The target was a DUF2383 domain-containing protein from Fulvivirga.

Target sequence: MSSEKKAIKDVLDICHDGIKGYEQAAKDIHNEEFRTIFNRLAQQRKLFIEELKNDMRDRGAELEDTGTIKGYFHRNWLDLKAKFSEKEDTVIIDEARTGEKEALEVYEKAINSDVPRYIKDRLEQQKRLIAGAIEQLNEFEREVTAHHGSSI

Starting binder sequence: EETIAEIMAKMAKQDLKLVLRFLKRIRKNKNKNGDDDSDSGKKKLLKLIALLIRMAIADIIYIIADSDEKKD

Predicted structure:
Amino acid sequence: MSSEKKAIKDVLDICHDGIKGYEQAAKDIHNEEFRTIFNRLAQQRKLFIEELKNDMRDRGAELEDTGTIKGYFHRNWLDLKAKFSEKEDTVIIDEARTGEKEALEVYEKAINSDVPRYIKDRLEQQKRLIAGAIEQLNEFEREVTAHHGSSI
Amino acid sequence: EETIAEIMAKMAKQDLKLVLRFLKRIRKNKNKNGDDDSDSGKKKLLKLIALLIRMAIADIIYIIADSDEKKD
């Protein structure tokens, strides 16, 4: 597999893993605001996949998107999945934050690869949104702890 | 199977849901007599609402831009 095709595949795989991870986190989280945030982040990953598909289709490029979970994000969620039903919301939020940081690493690697400029520009945009999601999770978590357990 | 417009509509709906929930919390705080939560908590909630509104506007802008490209 070419370096370009592998970089794009790695991004698509981490996005698919993120969809499943965030959908599971939304099922397990007790806080309703974080449930909505996690469902929104799952939709954001679907958006990223469709944006890449459209960009490549518009330029006649081949895209292989099998929906296969590569396991970066999924492995982290699987290691803790058996414990989600017994875990506090803060643990679930921390795992989501870790998954977003791993997604950033995959995006950085792909951006620094031999991908065409139009893909690099798209990945840079998506990476900024992932970084924003980390900041958003941090801000919401601070609000939850500042309210001394008040419902959100 | 889902279009970009459909995905972004779901995201915008979820963003607006969060905005409405936080506005509701601000109204509740106005109805309580003040304590250490009232002013500091209001500032933090307003920051979150401003962030969520900015996200919802970005979602709407993406929907408009995507529609214009499809017409071409």

All structures and binding effects described here were predicted by computation, and none was measured.

The first candidate carried Q14L/K44I. Gln14, in the binder's first helix, had rested against target Thr36 and Arg40, and Lys44, in its second helix, against target Glu143. Predicted affinity increased, and this became the baseline. Leu14 kept the old partners and added target Asn39, while Ile44 stayed on Glu143. Leucine plausibly covered the carbon-rich parts of these polar side chains better, though either swap could have contributed.

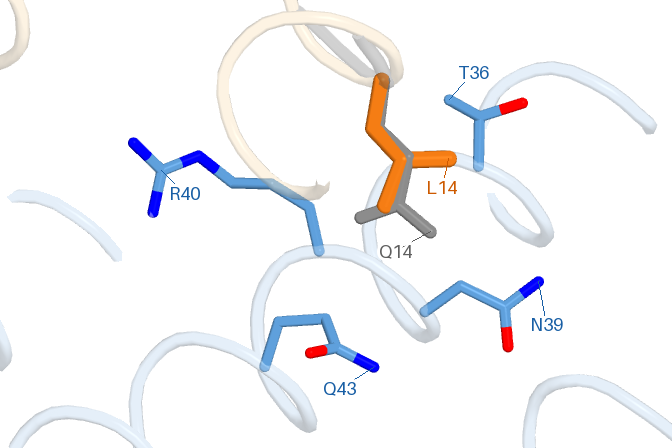
Q14L beside target Thr36, Asn39, Arg40 and Gln43, with the old side chain gray, the new one orange and target residues blue. Only one of the repeated predictions is pictured each time, with dashes for its possible hydrogen bonds; the text goes by what most predictions agree on, which may be fewer bonds.

In I44K/K47E, binder Ile44 had contacted target Glu143, and Lys47 had grazed target Glu139. Predicted affinity was essentially unchanged, so the baseline stayed. Neither new residue held a lasting contact, while binder Glu2 gained a salt bridge to target Lys46. Isoleucine at 44 appeared dispensable.

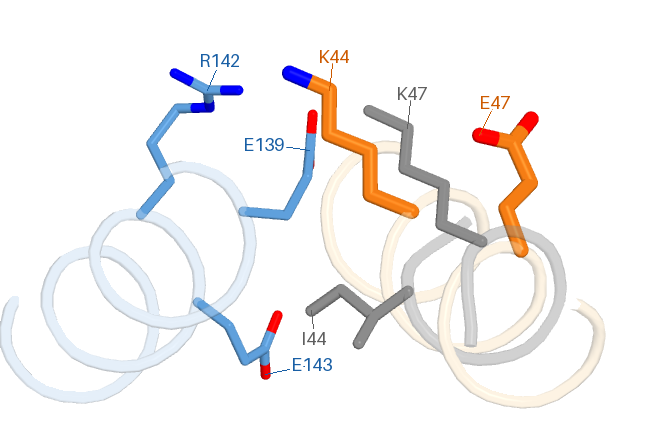
I44K/K47E near target Glu139, Arg142 and Glu143.

L14S/M55K replaced the leucine covering target Thr36, Asn39 and Arg40, and a methionine that also met Arg40. By the model, this candidate was about as likely to bind, and it was not kept. Ser14 touched only Arg40. Lys55 brought a like charge near that arginine but hydrogen-bonded to target Gln136, perhaps offsetting the costs.

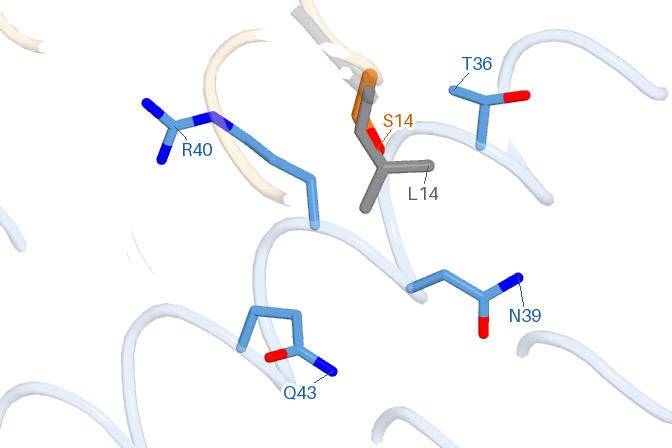
L14S beside target Thr36, Asn39, Arg40 and Gln43.

Next came K17L/I44K, where Lys17 had lain against target Thr36 and Ile44 against target Glu143. Predicted affinity held level, leaving the baseline in place. Leu17 preserved the threonine contact, and Lys44 sat near the similarly charged target Arg142. With lysine again tolerated at 44, Leu14 seemed the likelier source of the earlier gain.

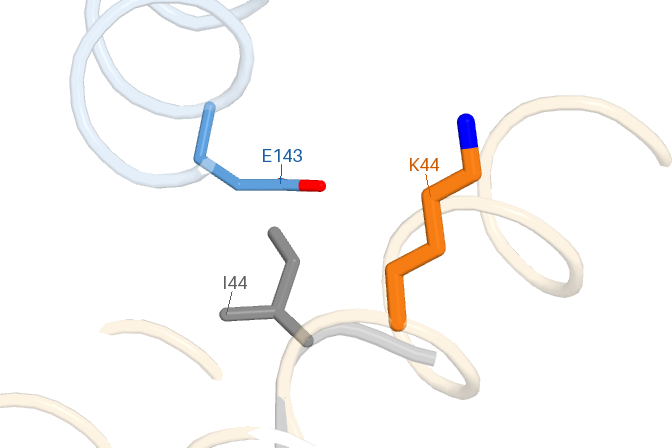
I44K next to target Glu143.

I7T/M11D altered neighboring turns of the first helix. Both old residues had touched target Gln43 and Leu47, with Ile7 also reaching target Lys46 and Met11 target Gln44. The candidate was expected to be a far weaker binder and was dropped. The model could not place it reliably on the target. Polar and charged groups probably made a poor cover for the hydrophobic Leu47, although the two effects were not separated.

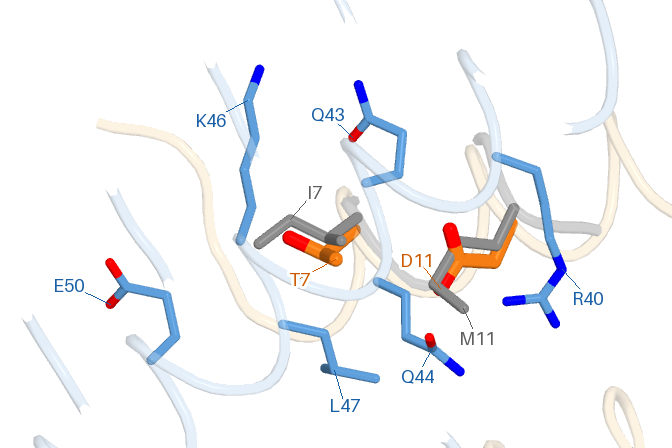
I7T/M11D laid onto the earlier design's pose, among target Arg40, Gln43, Gln44, Lys46, Leu47 and Glu50.

Before E2D/R25N, the binder's loop residue Glu2 had brushed target Gln43, Lys46 and Glu50, and Arg25 had formed salt bridges with target Glu33 and Glu143. Predicted affinity hardly moved, and the baseline was retained. Asp2 skimmed Glu50, and Asn25 hydrogen-bonded to Glu33. The arginine's bridges may have been worth little, as is common when water competes for the charges.

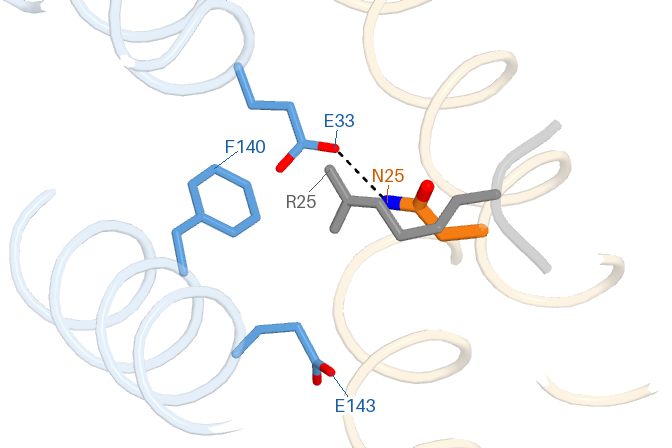
R25N with target Glu33, Phe140 and Glu143.

M8H/L51F changed a residue in each helix: Met8 had leaned on target Leu47, and Leu51 on target Gln136. The model rated this candidate more likely to bind, and both swaps were carried forward. His8 remained on Leu47, Phe51 spanned target Gly132 and Gln136, and binder Ile4 gained target Asn54. Glycine leaves a hollow on a helix surface that an aromatic ring can fill, a possible explanation, though His8 may also have helped.

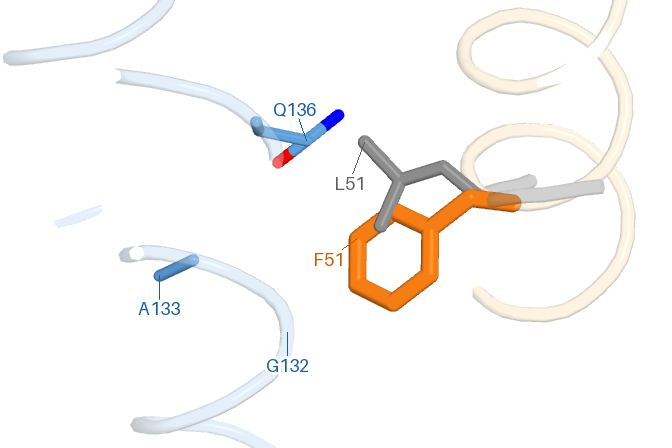
L51F beside target Gly132, Ala133 and Gln136.

In E2L/F22L, Glu2 had only just reached target Lys46, whereas Phe22, in the first helix, had contacted target Glu33 and Phe140. Predicted affinity decreased sharply, and the swaps were discarded. The binder moved, leaving Leu22 without a stable partner and Leu2 glancing off target Asn54, while binder Ile7 lost target Gln43 and Lys46. Either the missing ring or the newly hydrophobic loop might have favored this poorer arrangement.

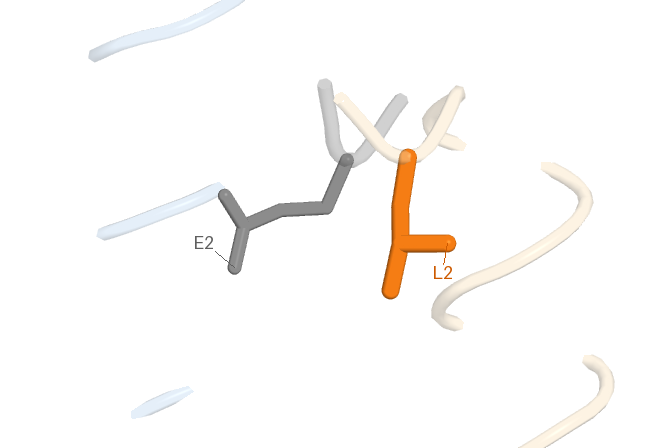
E2L, with the old binder laid onto the new pose and no target residue close enough to draw.

F22L/G41A again removed the ring from target Glu33 and Phe140, now along with a second-helix glycine that had skimmed target Glu143. This was expected to be an equally good binder, and the baseline stood. Leu22 held Phe140, Ala41 made no regular contact, and binder Arg25 and Ile44 picked up Glu143. Leucine could therefore serve at 22, suggesting that the preceding loss came from E2L or from the combination.

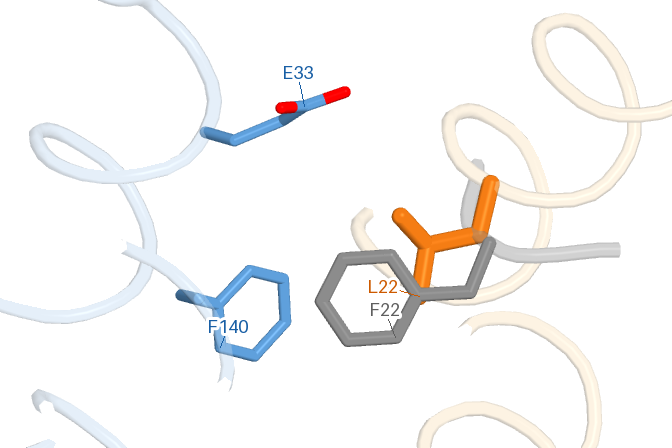
F22L near target Glu33 and Phe140.

M11Y/R25E replaced the methionine nestled among target Arg40, Gln43, Gln44 and Leu47, and the arginine paired with target Glu33. There was no clear change in predicted affinity, and neither swap was adopted. The binder settled differently, with Tyr11 keeping all those partners but Gln44, Glu25 disengaged, and binder Leu48 meeting target Glu33 and Ile37. Position 11 apparently accepted another bulky side chain, though new contacts may have masked a cost.

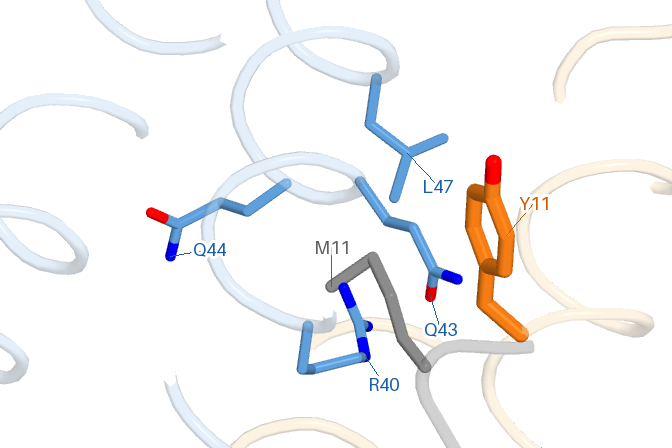
M11Y among target Arg40, Gln43, Gln44 and Leu47.

For I7L/K10E, the original Ile7 had covered target Gln43, Lys46, Leu47 and Glu50, and Lys10 had adjoined Gln43. The candidate was far less likely to bind, by the model, and was set aside. Leu7 reached only Lys46 and Leu47, while Glu10 still met Gln43. Isoleucine's branching may have fitted this surface better than that of its isomer, but the charge reversal at 10 could also have been responsible.

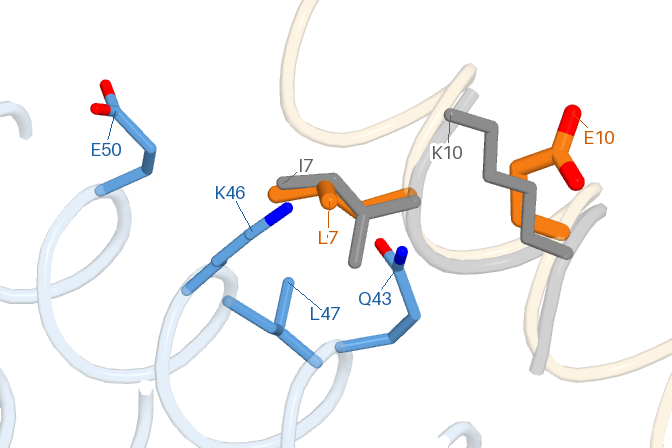
I7L/K10E facing target Gln43, Lys46, Leu47 and Glu50.

Both swaps in D37K/M55Q lay in the second helix, where Asp37 had no regular partner and Met55 had lightly touched target Arg40 and Leu129. Predicted affinity increased, giving a new baseline. Lys37 remained free and Gln55 only grazed Arg40, but binder Asp59 regained a salt bridge to that arginine. Glutamine may have suited the surroundings of this ion pair, or the added positive charge may have complemented the target's acidic residues from a distance.

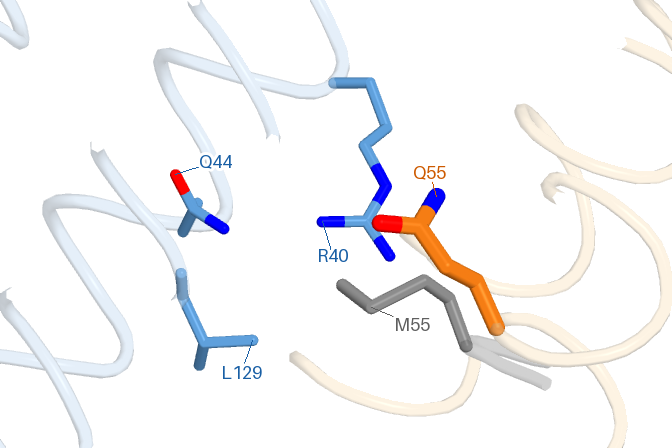
M55Q near target Arg40, Gln44 and Leu129.

R25Y/L48H changed binder residues that both bore on target Phe140. Arg25 had also bridged to target Glu33, and Leu48 had touched target Glu139. The result was expected to be a weaker binder and was not kept. Tyr25 found no lasting partner, and His48 hydrogen-bonded to Glu139 but left Phe140. Since other replacements at 25 had been tolerated, losing leucine's hydrophobic contact was a reasonable, unproven explanation.

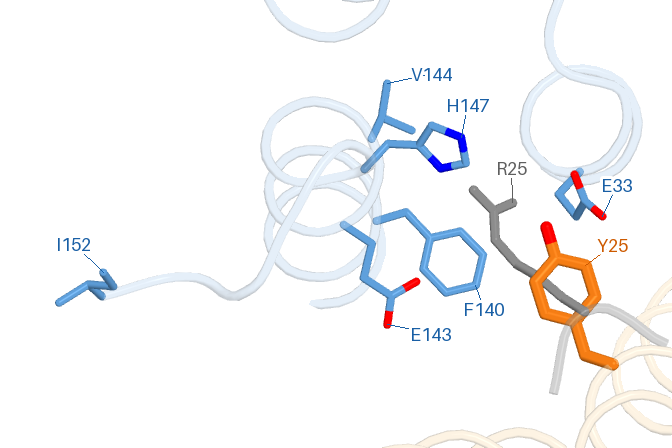
R25Y with target Glu33, Phe140, Glu143, Val144 and His147.

L14Q/K17L restored the starting glutamine where Leu14 had covered target Thr36, Asn39 and Arg40, and replaced a lysine at the edge of Thr36. Predicted affinity decreased, so the baseline was unchanged. Neither new residue engaged the target, and the binder slid, pulling its Ile4 off target Leu47 and its Ile7 off target Gln43 and Lys46. K17L had seemed harmless earlier, which pointed to leucine seating the helix better than glutamine at 14.

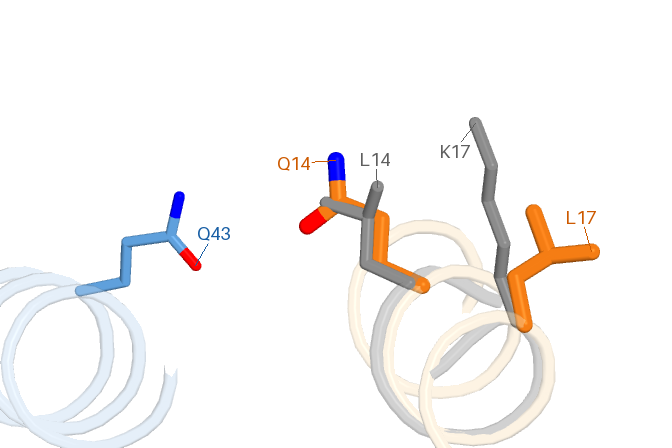
L14Q/K17L near target Gln43, with the old binder laid onto the new pose.

S38T/A65K involved second-helix residues that had made no consistent contact with the target. By the model, binding became less likely, and the candidate was dropped. The new residues were also unengaged, yet the binder was repositioned, its Met11 losing target Arg40 and its Leu48 losing target Phe140. Local contacts did not explain the movement.

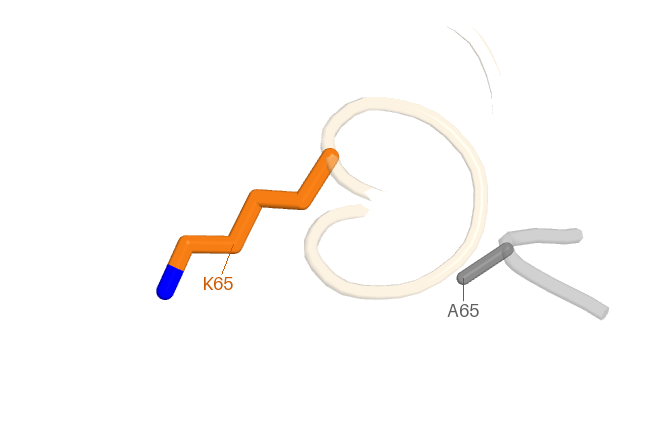
A65K, with the old binder laid onto the new pose and no target residue near enough to show.

In K17H/N29Y, both in the first helix, Lys17 had marginal contact with target Thr36 and Asn29 with target Glu143. Predicted affinity stayed about the same, and the baseline remained. His17 rested on Thr36 and Tyr29 on target His147. Fuller contact at these peripheral sites seemed to add little.

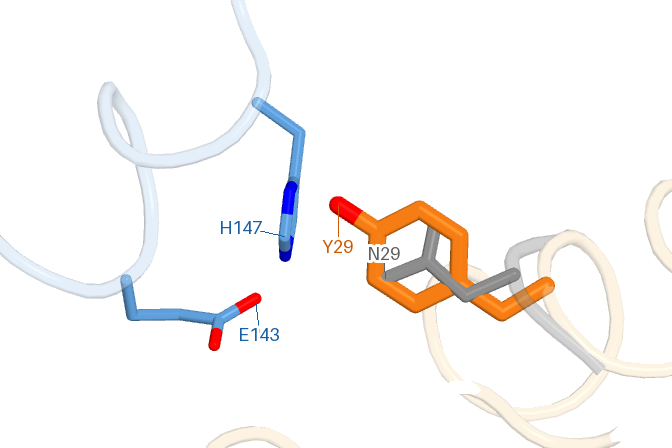
N29Y beside target Glu143 and His147.

M11P/L18Q exchanged the methionine lying against target Arg40, Gln43, Gln44 and Leu47, and the leucine lying against target Glu33, Thr36 and Ile37. A large decrease in predicted affinity ruled this candidate out. No dependable bound arrangement emerged. Proline lacks the backbone hydrogen-bond donor that a helix needs, and glutamine is a poor partner for the hydrophobic Ile37, so either could have undermined the first helix's grip.

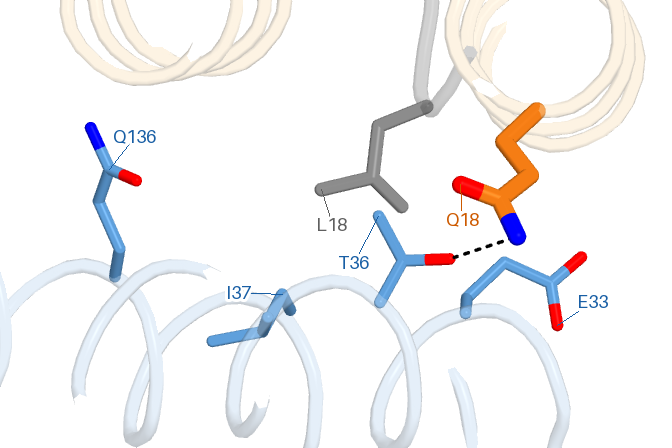
L18Q among target Glu33, Thr36, Ile37 and Gln136.

Before L14E/G41I, Leu14 had sat on target Thr36, Asn39 and Arg40, and Gly41 had brushed target Glu143 and His147. This candidate was expected to be a much weaker binder and was rejected. The binder moved, neither new side chain held the target, and binder Ile4 and Ile7 lost contacts. Glu14 formed no salt bridge with Arg40 despite their opposite charges. A charge at 14 may have been costly to bury, or isoleucine too bulky at 41.

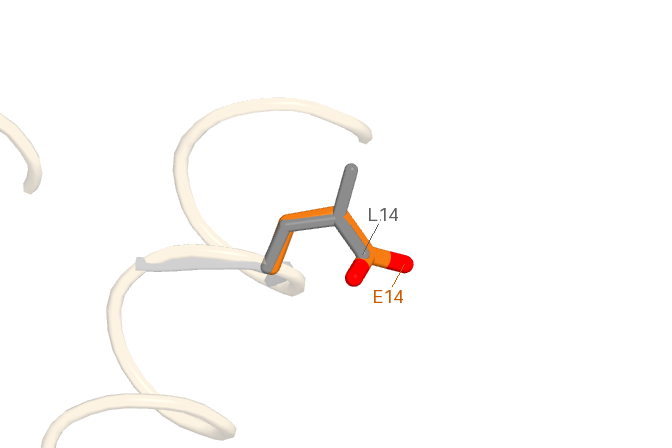
L14E, with the old binder laid onto the new pose and no target residue within drawing range.

E1N/S40K changed the binder's terminal Glu1 and second-helix Ser40, neither of which had a stable target partner. Predicted affinity increased, and both swaps were kept. The new residues did not engage the target either. Binder Arg25 traded its bridge to target Glu33 for contact with target Glu143, binder Ile44 reached target Arg142, and binder Arg21 lost its bridge to target Glu32. These contacts offered no clear explanation, though a more positive binder may have suited this glutamate-rich surface.

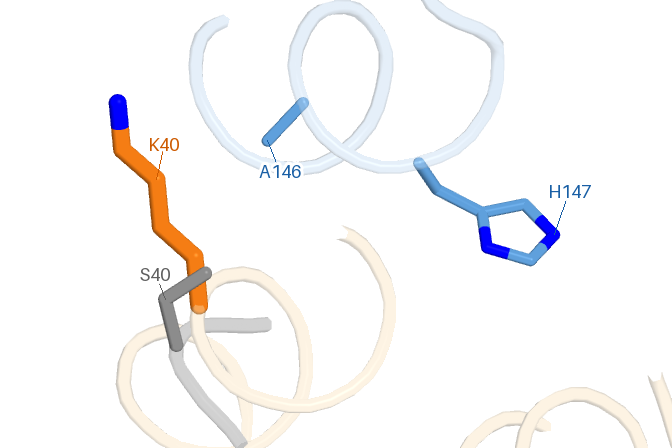
S40K near target Ala146 and His147.

That candidate was the best overall, carrying E1N/M8H/Q14L/D37K/S40K/K44I/L51F/M55Q. It was expected to be a far stronger binder than the starting design, and its interface was modelled with confidence.

Final binder sequence: NETIAEIHAKMAKLDLKLVLRFLKRIRKNKNKNGDDKSDKGKKILLKLIAFLIRQAIADIIYIIADSDEKKD

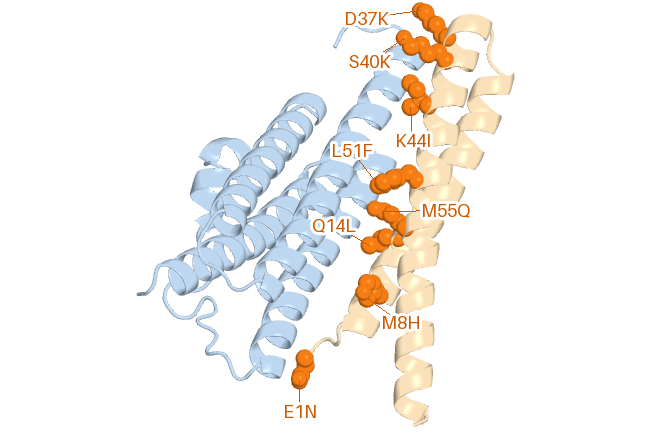
The whole final complex, with the target pale blue, the binder pale orange and side chains that differ from the start as orange spheres.

Taken together, the predictions favored a largely hydrophobic stripe along the binder's first helix: Ile4, Ile7 and Met11 around target Leu47, Leu14 over target Thr36, Asn39 and Arg40, and Leu18 against target Ile37. Binder Phe22, Leu45 and Leu48 gathered around target Phe140, and binder Phe51 lay on target Gln136. Binder Asp15 and Asp59 paired with target Arg40, while binder Arg21, Arg25 and Lys47 met target glutamates, although the charges at 25 and 47 were replaceable. Tyrosine at 11, serine at 14 and leucine at 22 were each tolerated in one pairing, and lysines at 37 and 40 accompanied gains without direct contact.

The predictions disfavored candidates with aspartate or proline at binder position 11, threonine or leucine at 7, glutamine or glutamate at 14, or polar replacements for Leu18 and Leu48. Because those swaps came in pairs, each warning was an inference. The broad preference was for an intact first helix, well-fitted nonpolar side chains over target Leu47, Ile37 and Phe140, and acidic partners beside target Arg40.